The target is an HNH nuclease domain-containing protein.

Target sequence: MGTVKTCRLCGREKPAAQFLAGKAKRPSSTCGTCRGKLAAQHRRKYYAGLSTDKRNTLTHKRRAEAYGVEHEEYSRTAILARWHNKCAYCGNRAEHLDHVVPLSKGGTDTESNIVPACAPCNLSKGAKTLAEWSESFDVPPF

Starting minibinder sequence: LSPALEAALFMLAKIDNRDEFLAAGEQFAAILNPEDRKIFAEAMKKASKNKRYRPTVRKNFKELARALQ

This is the structural model for those sequences.
Amino acid sequence: MGTVKTCRLCGREKPAAQFLAGKAKRPSSTCGTCRGKLAAQHRRKYYAGLSTDKRNTLTHKRRAEAYGVEHEEYSRTAILARWHNKCAYCGNRAEHLDHVVPLSKGGTDTESNIVPACAPCNLSKGAKTLAEWSESFDVPPF
Amino acid sequence: LSPALEAALFMLAKIDNRDEFLAAGEQFAAILNPEDRKIFAEAMKKASKNKRYRPTVRKNFKELARALQ
Repeated sequence: MGTVKTCRLCGREKPAAQFLAGKAKRPSSTCGTCRGKLAAQHRRKYYAGLSTDKRNTLTHKRRAEAYGVEHEEYSRTAILARWHNKCAYCGNRAEHLDHVVPLSKGGTDTESNIVPACAPCNLSKGAKTLAEWSESFDVPPF
Repeated sequence: LSPALEAALFMLAKIDNRDEFLAAGEQFAAILNPEDRKIFAEAMKKASKNKRYRPTVRKNFKELARALQ
């Protein structure tokens, strides 16, 4: 069965072969699944970023209305800048806003429930609460 | 504790290295208004006594709480 390694990004054990990266001869600390997701998202962001602020805010407002939770007017750009464009979950560059308590689970669309998140953390967390997400790690943060 | 501040605790709990922990914690505290900074400092103090966290992490929480006073 061979050696496994733990992916730094998703926290899952994966076959060691997944930690080989492209032209690099050294193993990555990030599994191939996560690296593929990051590469695709980076390319997409490069070409689409200019109007993302308004689009995301309108999407969040419509979803909050659908779930019947509180919405307040906030600026995506101001929130990201306040956090120095860093992911609240890992400290890497953040490009998204995440609802810490998901809207589907009663979280509000307000600044007190919103943090910047990088794509890998956003994808890994999904629609989980922090408690649920922590259970997905081999060594939970709490 | 607001969900955003809970996210900061979640992030910090993943860091075992003392210097990285303190740097991340102080950077986050620097963006908080004074009221939230007090709440954050109290949360660090409480977390330092919470046995659900590993001993290394609890020690780091205690040190951060002292640094934020």

All structures and binding outcomes here are computed predictions, and none comes from an experiment.

Relative to the starting design, the first parent, would the binder replacement P3->Y be expected to raise or lower binding?

Result: Lower it, most likely. P3, in helix 1, nestles against target loop residues V100, V101 and N113. The variant cannot be placed reliably, so its contacts are unknown, but tyrosine may be too bulky for this spot.

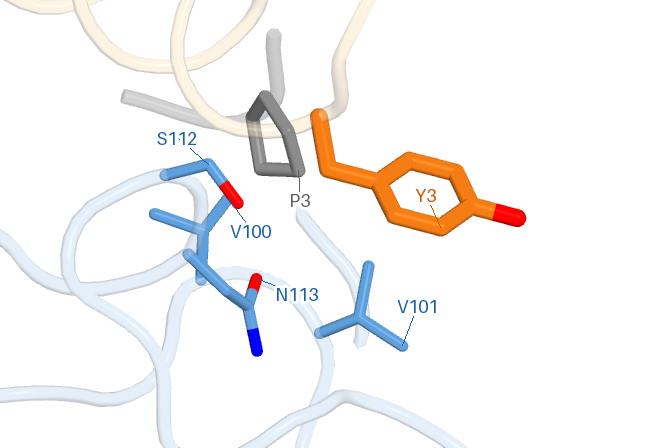
P3->Y near target V100, V101, S112 and N113, with the old side chain gray, the new one orange and target residues blue. The close-ups each come from a single predicted structure, whose polar contacts are dashed; the text goes by what most predictions agree on, which may be fewer bonds.

Is the F10->S variant worth pursuing for binding?

Result: No, it is predicted to bind far worse. From helix 1, F10 reaches a hydrophobic patch formed by target L130, W133, S134, F137, P141 and F142. Small, polar serine presumably leaves that patch uncovered, and no dependable binding position emerges.

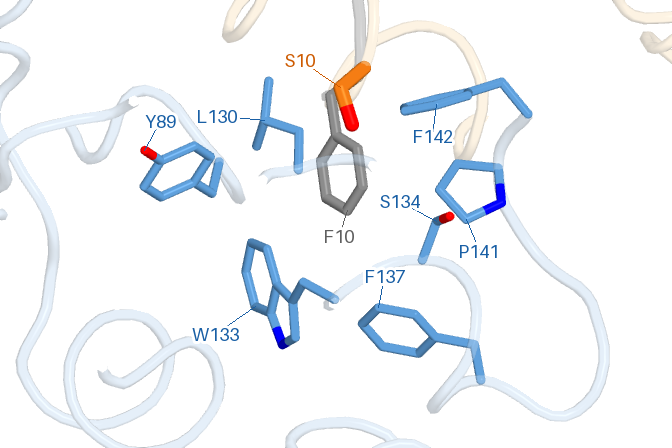
F10->S laid onto the parent's pose, near target L130, W133, F137 and F142.

Is F10->M deleterious to binding of the target?

Result: Yes, it is predicted to be deleterious. The variant's placement is again uncertain. Methionine is hydrophobic, but its flexible chain probably cannot substitute for a flat ring against target W133 and F137.

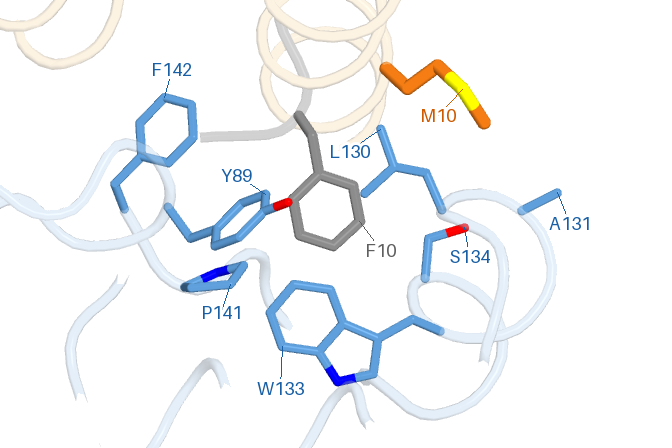
F10->M near target Y89, L130, W133 and F142.

What is the verdict on A13->E with I31->M: tighter, looser or the same binding?

Result: Looser, as modelled. In the parent, A13 in helix 1 touches target P141, while I31 in helix 2 meets target R82 and W83. The variant has no trustworthy pose. A charge beside nonpolar proline could be costly, but the two replacements are not separated here.

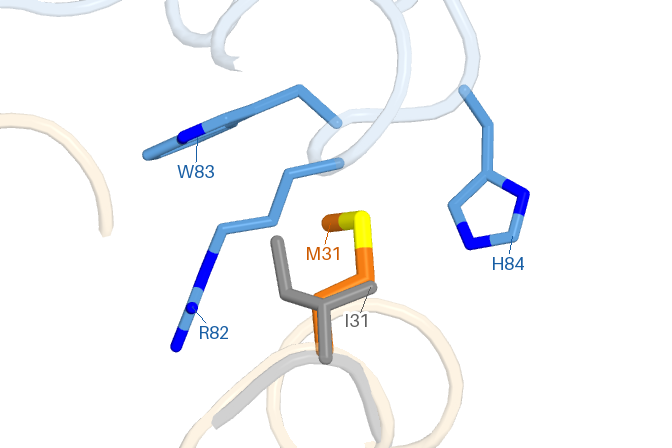
I31->M laid onto the parent's pose, near target R82, W83 and H84.

How does E6->D change predicted affinity for the target?

Result: It probably lowers it. E6, in helix 1, only grazes target L130, and the variant's position is unresolved, so contacts explain little. Aspartate keeps the charge but generally favors helices less, which may matter.

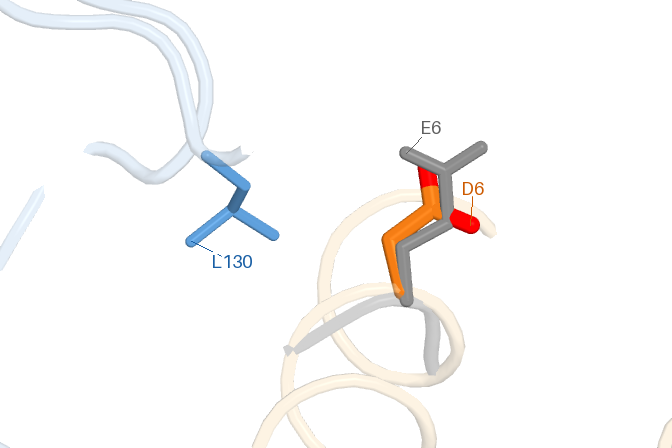
E6->D beside target L130.

With M11->R, does the binder become less sticky toward the target?

Result: No, it is predicted to become much stickier, and this variant is the new parent. M11, in helix 1, rests on target A88 and Y89. Arginine keeps both and extends along that loop to C90 and G91, where its long, polar-tipped side chain plausibly suits the exposed backbone. Elsewhere, binder L9 gains target F142, binder R52 gains target P140, binder K14 moves from target P141 to F137, and binder A7 loses target V100.

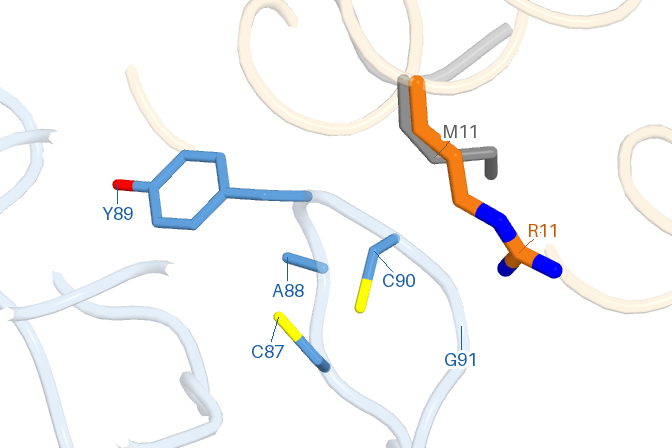
M11->R beside target A88, Y89, C90 and G91.

Relative to this R11 parent, would F10->M be expected to raise or lower binding?

Result: Lower it, most likely by a wide margin. F10 contacts target Y89, L130, W133, S134 and F137, whereas methionine retains only L130 and W133. The broad aromatic ring seems necessary to span the patch.

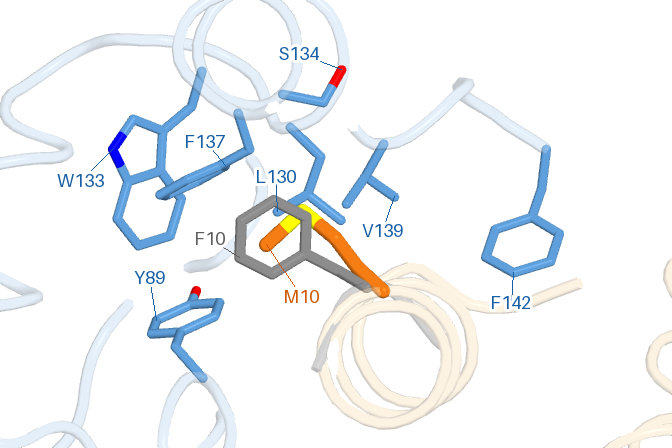
F10->M among target Y89, L130, W133, S134 and F137.

Is the variant with E26->Q and F28->Y worth pursuing for binding?

Result: No, its computed binding is worse. Both positions lie in helix 2, and neither residue at 26 touches the target consistently. Y28 keeps F28's contact with target W83 and adds a hydrogen bond to the backbone of target A88. That bond may not repay the cost of stripping water from the hydroxyl, or the lost charge at 26 may be responsible.

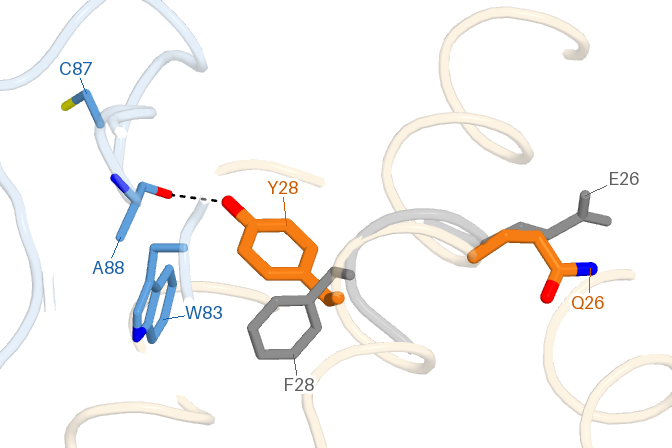
F28->Y and E26->Q, with target W83, C87 and A88.

Is E6->V deleterious to binding of the target?

Result: Yes, strongly so in the prediction. E6 merely brushes target L130 and F142, too little to explain the loss, and the variant cannot be positioned with confidence. Valine, like aspartate, is a poorer helix former than glutamate, so both may unsettle helix 1.

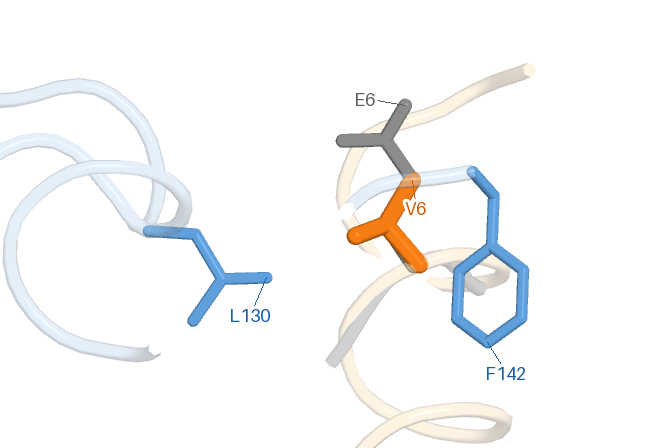
E6->V near target L130 and F142.

What is the verdict on L9->V with R52->F: tighter, looser or the same binding?

Result: Much looser, by prediction. In helix 1, L9 touches target F142, but valine makes no lasting contact. Binder loop position 52 switches from target P140 to F142, which binder F10 and A13 also pick up. Meanwhile, binder Y53 loses target P140, and binder K14 trades target F137 for P141. The target's tail may be rearranged unfavorably, though neither replacement is isolated.

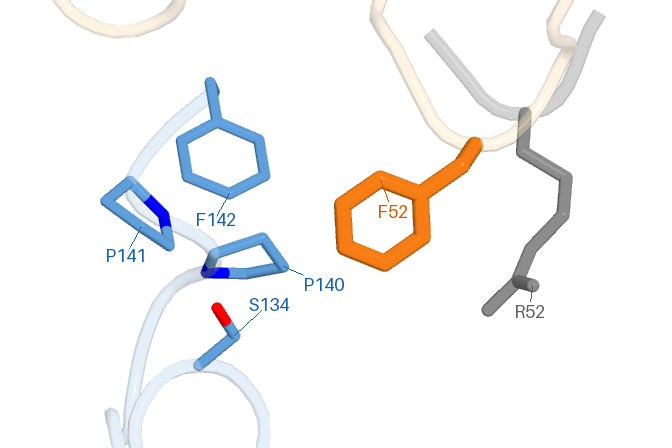
R52->F near target P140, P141 and F142.

How do A13->Y and K14->F together change predicted affinity?

Result: They probably lower it. A13 scarcely reaches target V139, while tyrosine covers V139, P140 and F142, and binder Y53 gains a hydrogen bond to the backbone of target P141. F14 keeps target F137 and adds V139, but lacks lysine's hydrogen bond to the backbone of target Y89. Either that loss or the bulk at 13 could outweigh the gains.

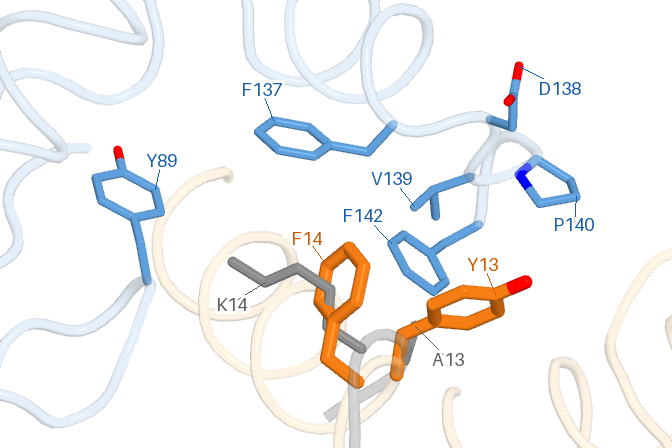
K14->F and A13->Y near target Y89, F137, V139, P140 and F142.

With L9->V and I31->M, does the binder become less sticky toward the target?

Result: No, it is modelled as about equally sticky, and the parent stays. V9 still touches target F142, and M31 still meets target R82 and W83. These conservative replacements appear tolerated, which casts suspicion on their earlier partners, R52->F and A13->E, without proving either responsible.

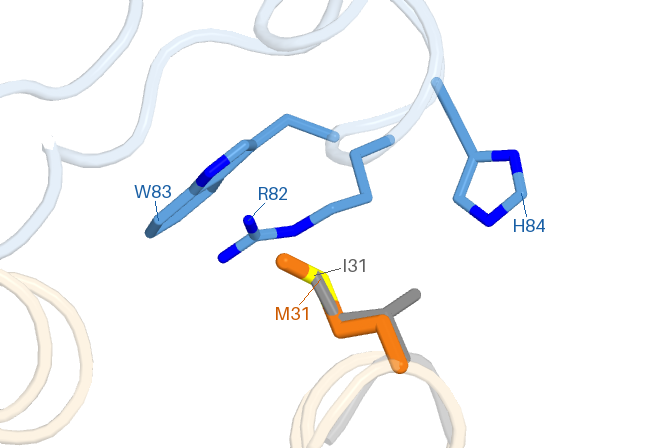
I31->M beside target R82, W83 and H84.

Relative to the parent, would A13->Y alone be expected to raise or lower binding?

Result: Lower it, most likely. Tyrosine sits more fully against target V139 than alanine does, but binder K14 loses target F137 and binder S2 loses target S112. A larger residue here may nudge helix 1 out of its preferred seat.

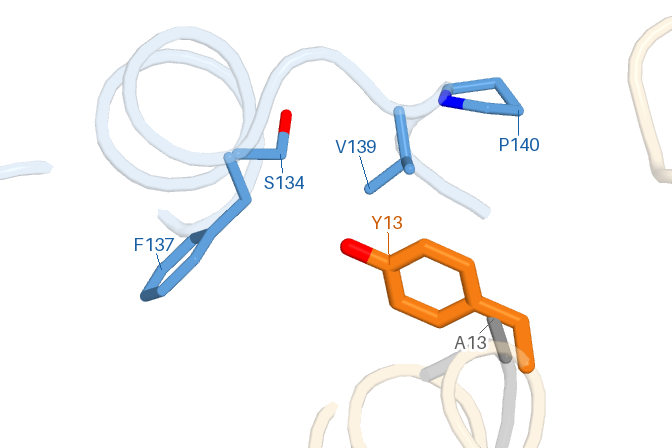
A13->Y near target F137, V139 and P140.

Is the A47->W variant worth pursuing for binding?

Result: No, it is expected to bind worse. A47, in helix 3, already touches target F142, and tryptophan finds no additional partner. Crowding is possible, but the contacts do not explain the decline.

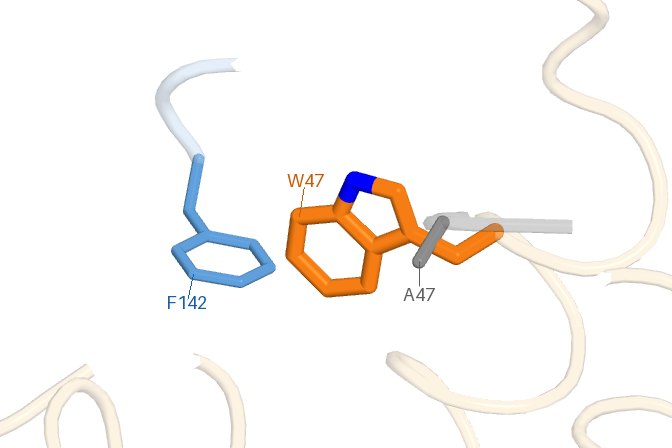
A47->W beside target F142.

Is L9->R deleterious to binding of the target?

Result: No, it is predicted to be advantageous, and it joins R11 in the parent. Arginine gives up leucine's contact with target F142 and has no stable partner of its own. Binder F10 and A13 gain target P141, and binder P3 shifts from target V101 to S112. Target S112 in turn loses its contact with binder S2 and its backbone hydrogen bond with binder A4. The benefit may be indirect, perhaps through a reseating of helix 1.

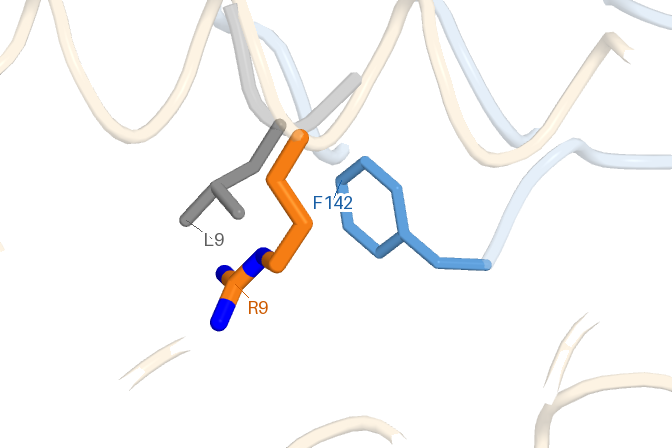
L9->R near target F142.

What is the verdict on A4->I with A8->M: tighter, looser or the same binding?

Result: Tighter, as computed, and both helix 1 replacements are kept. A4 touches only target W83, while isoleucine also reaches S112, N113 and I114. A8 skims target A88, while methionine leans on W83. Binder R11 gains a hydrogen bond to the backbone of target C90, binder P3 returns from target S112 to V101, and binder A7 moves from target Y89 to V100. The larger nonpolar side chains probably fill space around target W83, though their separate contributions are unknown.

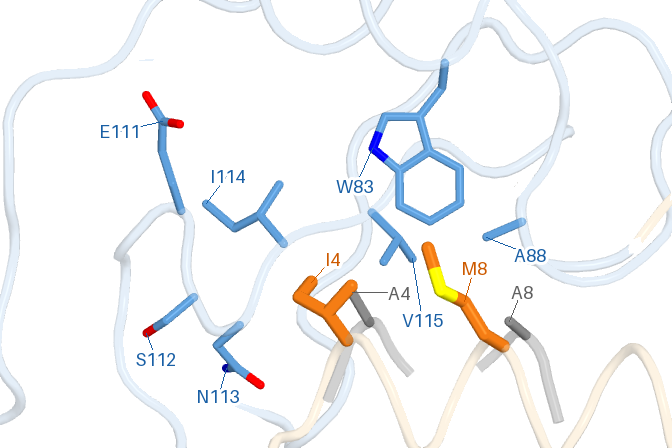
A4->I and A8->M near target W83, A88, S112, N113 and I114.

The best design overall carries A4->I, A8->M, L9->R and M11->R. Its interface is modelled with confidence, and it is predicted to bind far better than the start.

Final sequence: LSPILEAMRFRLAKIDNRDEFLAAGEQFAAILNPEDRKIFAEAMKKASKNKRYRPTVRKNFKELARALQ

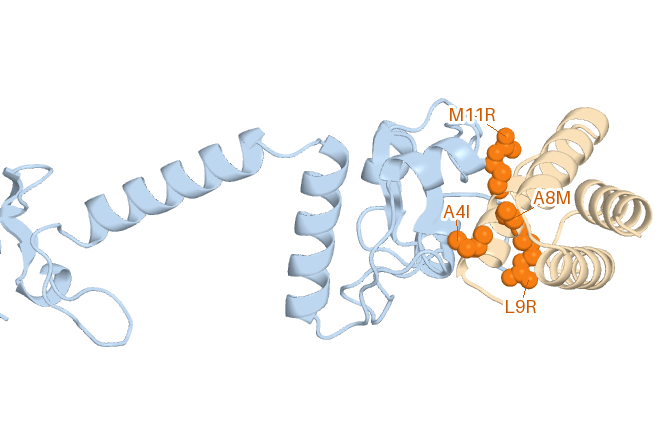
The final complex, with the target pale blue, the binder pale orange and side chains that differ from the start as orange spheres.

The predictions favor an interface carried mainly by binder helix 1. It needs phenylalanine at 10 for the hydrophobic patch around target W133, and arginine at 11 for the target loop from A88 to C90. Larger nonpolar residues at binder 4 and 8, favored as a pair, join F28 and I31 of helix 2 around target W83. Arginine is preferred to leucine at binder 9, despite having no steady contact. The best design also retains compact P3 near target V100, K14 bonded to the backbone of target Y89, and Y53 against target F142.

On the binder, the predictions discourage removing the ring at 10, replacing E6 with aspartate or valine, and placing bulky aromatics at 3, 13 or 47. F28->Y, K14->F and R52->F are suspect, though each is tested only alongside another replacement. Added contacts alone do not guarantee better predicted binding.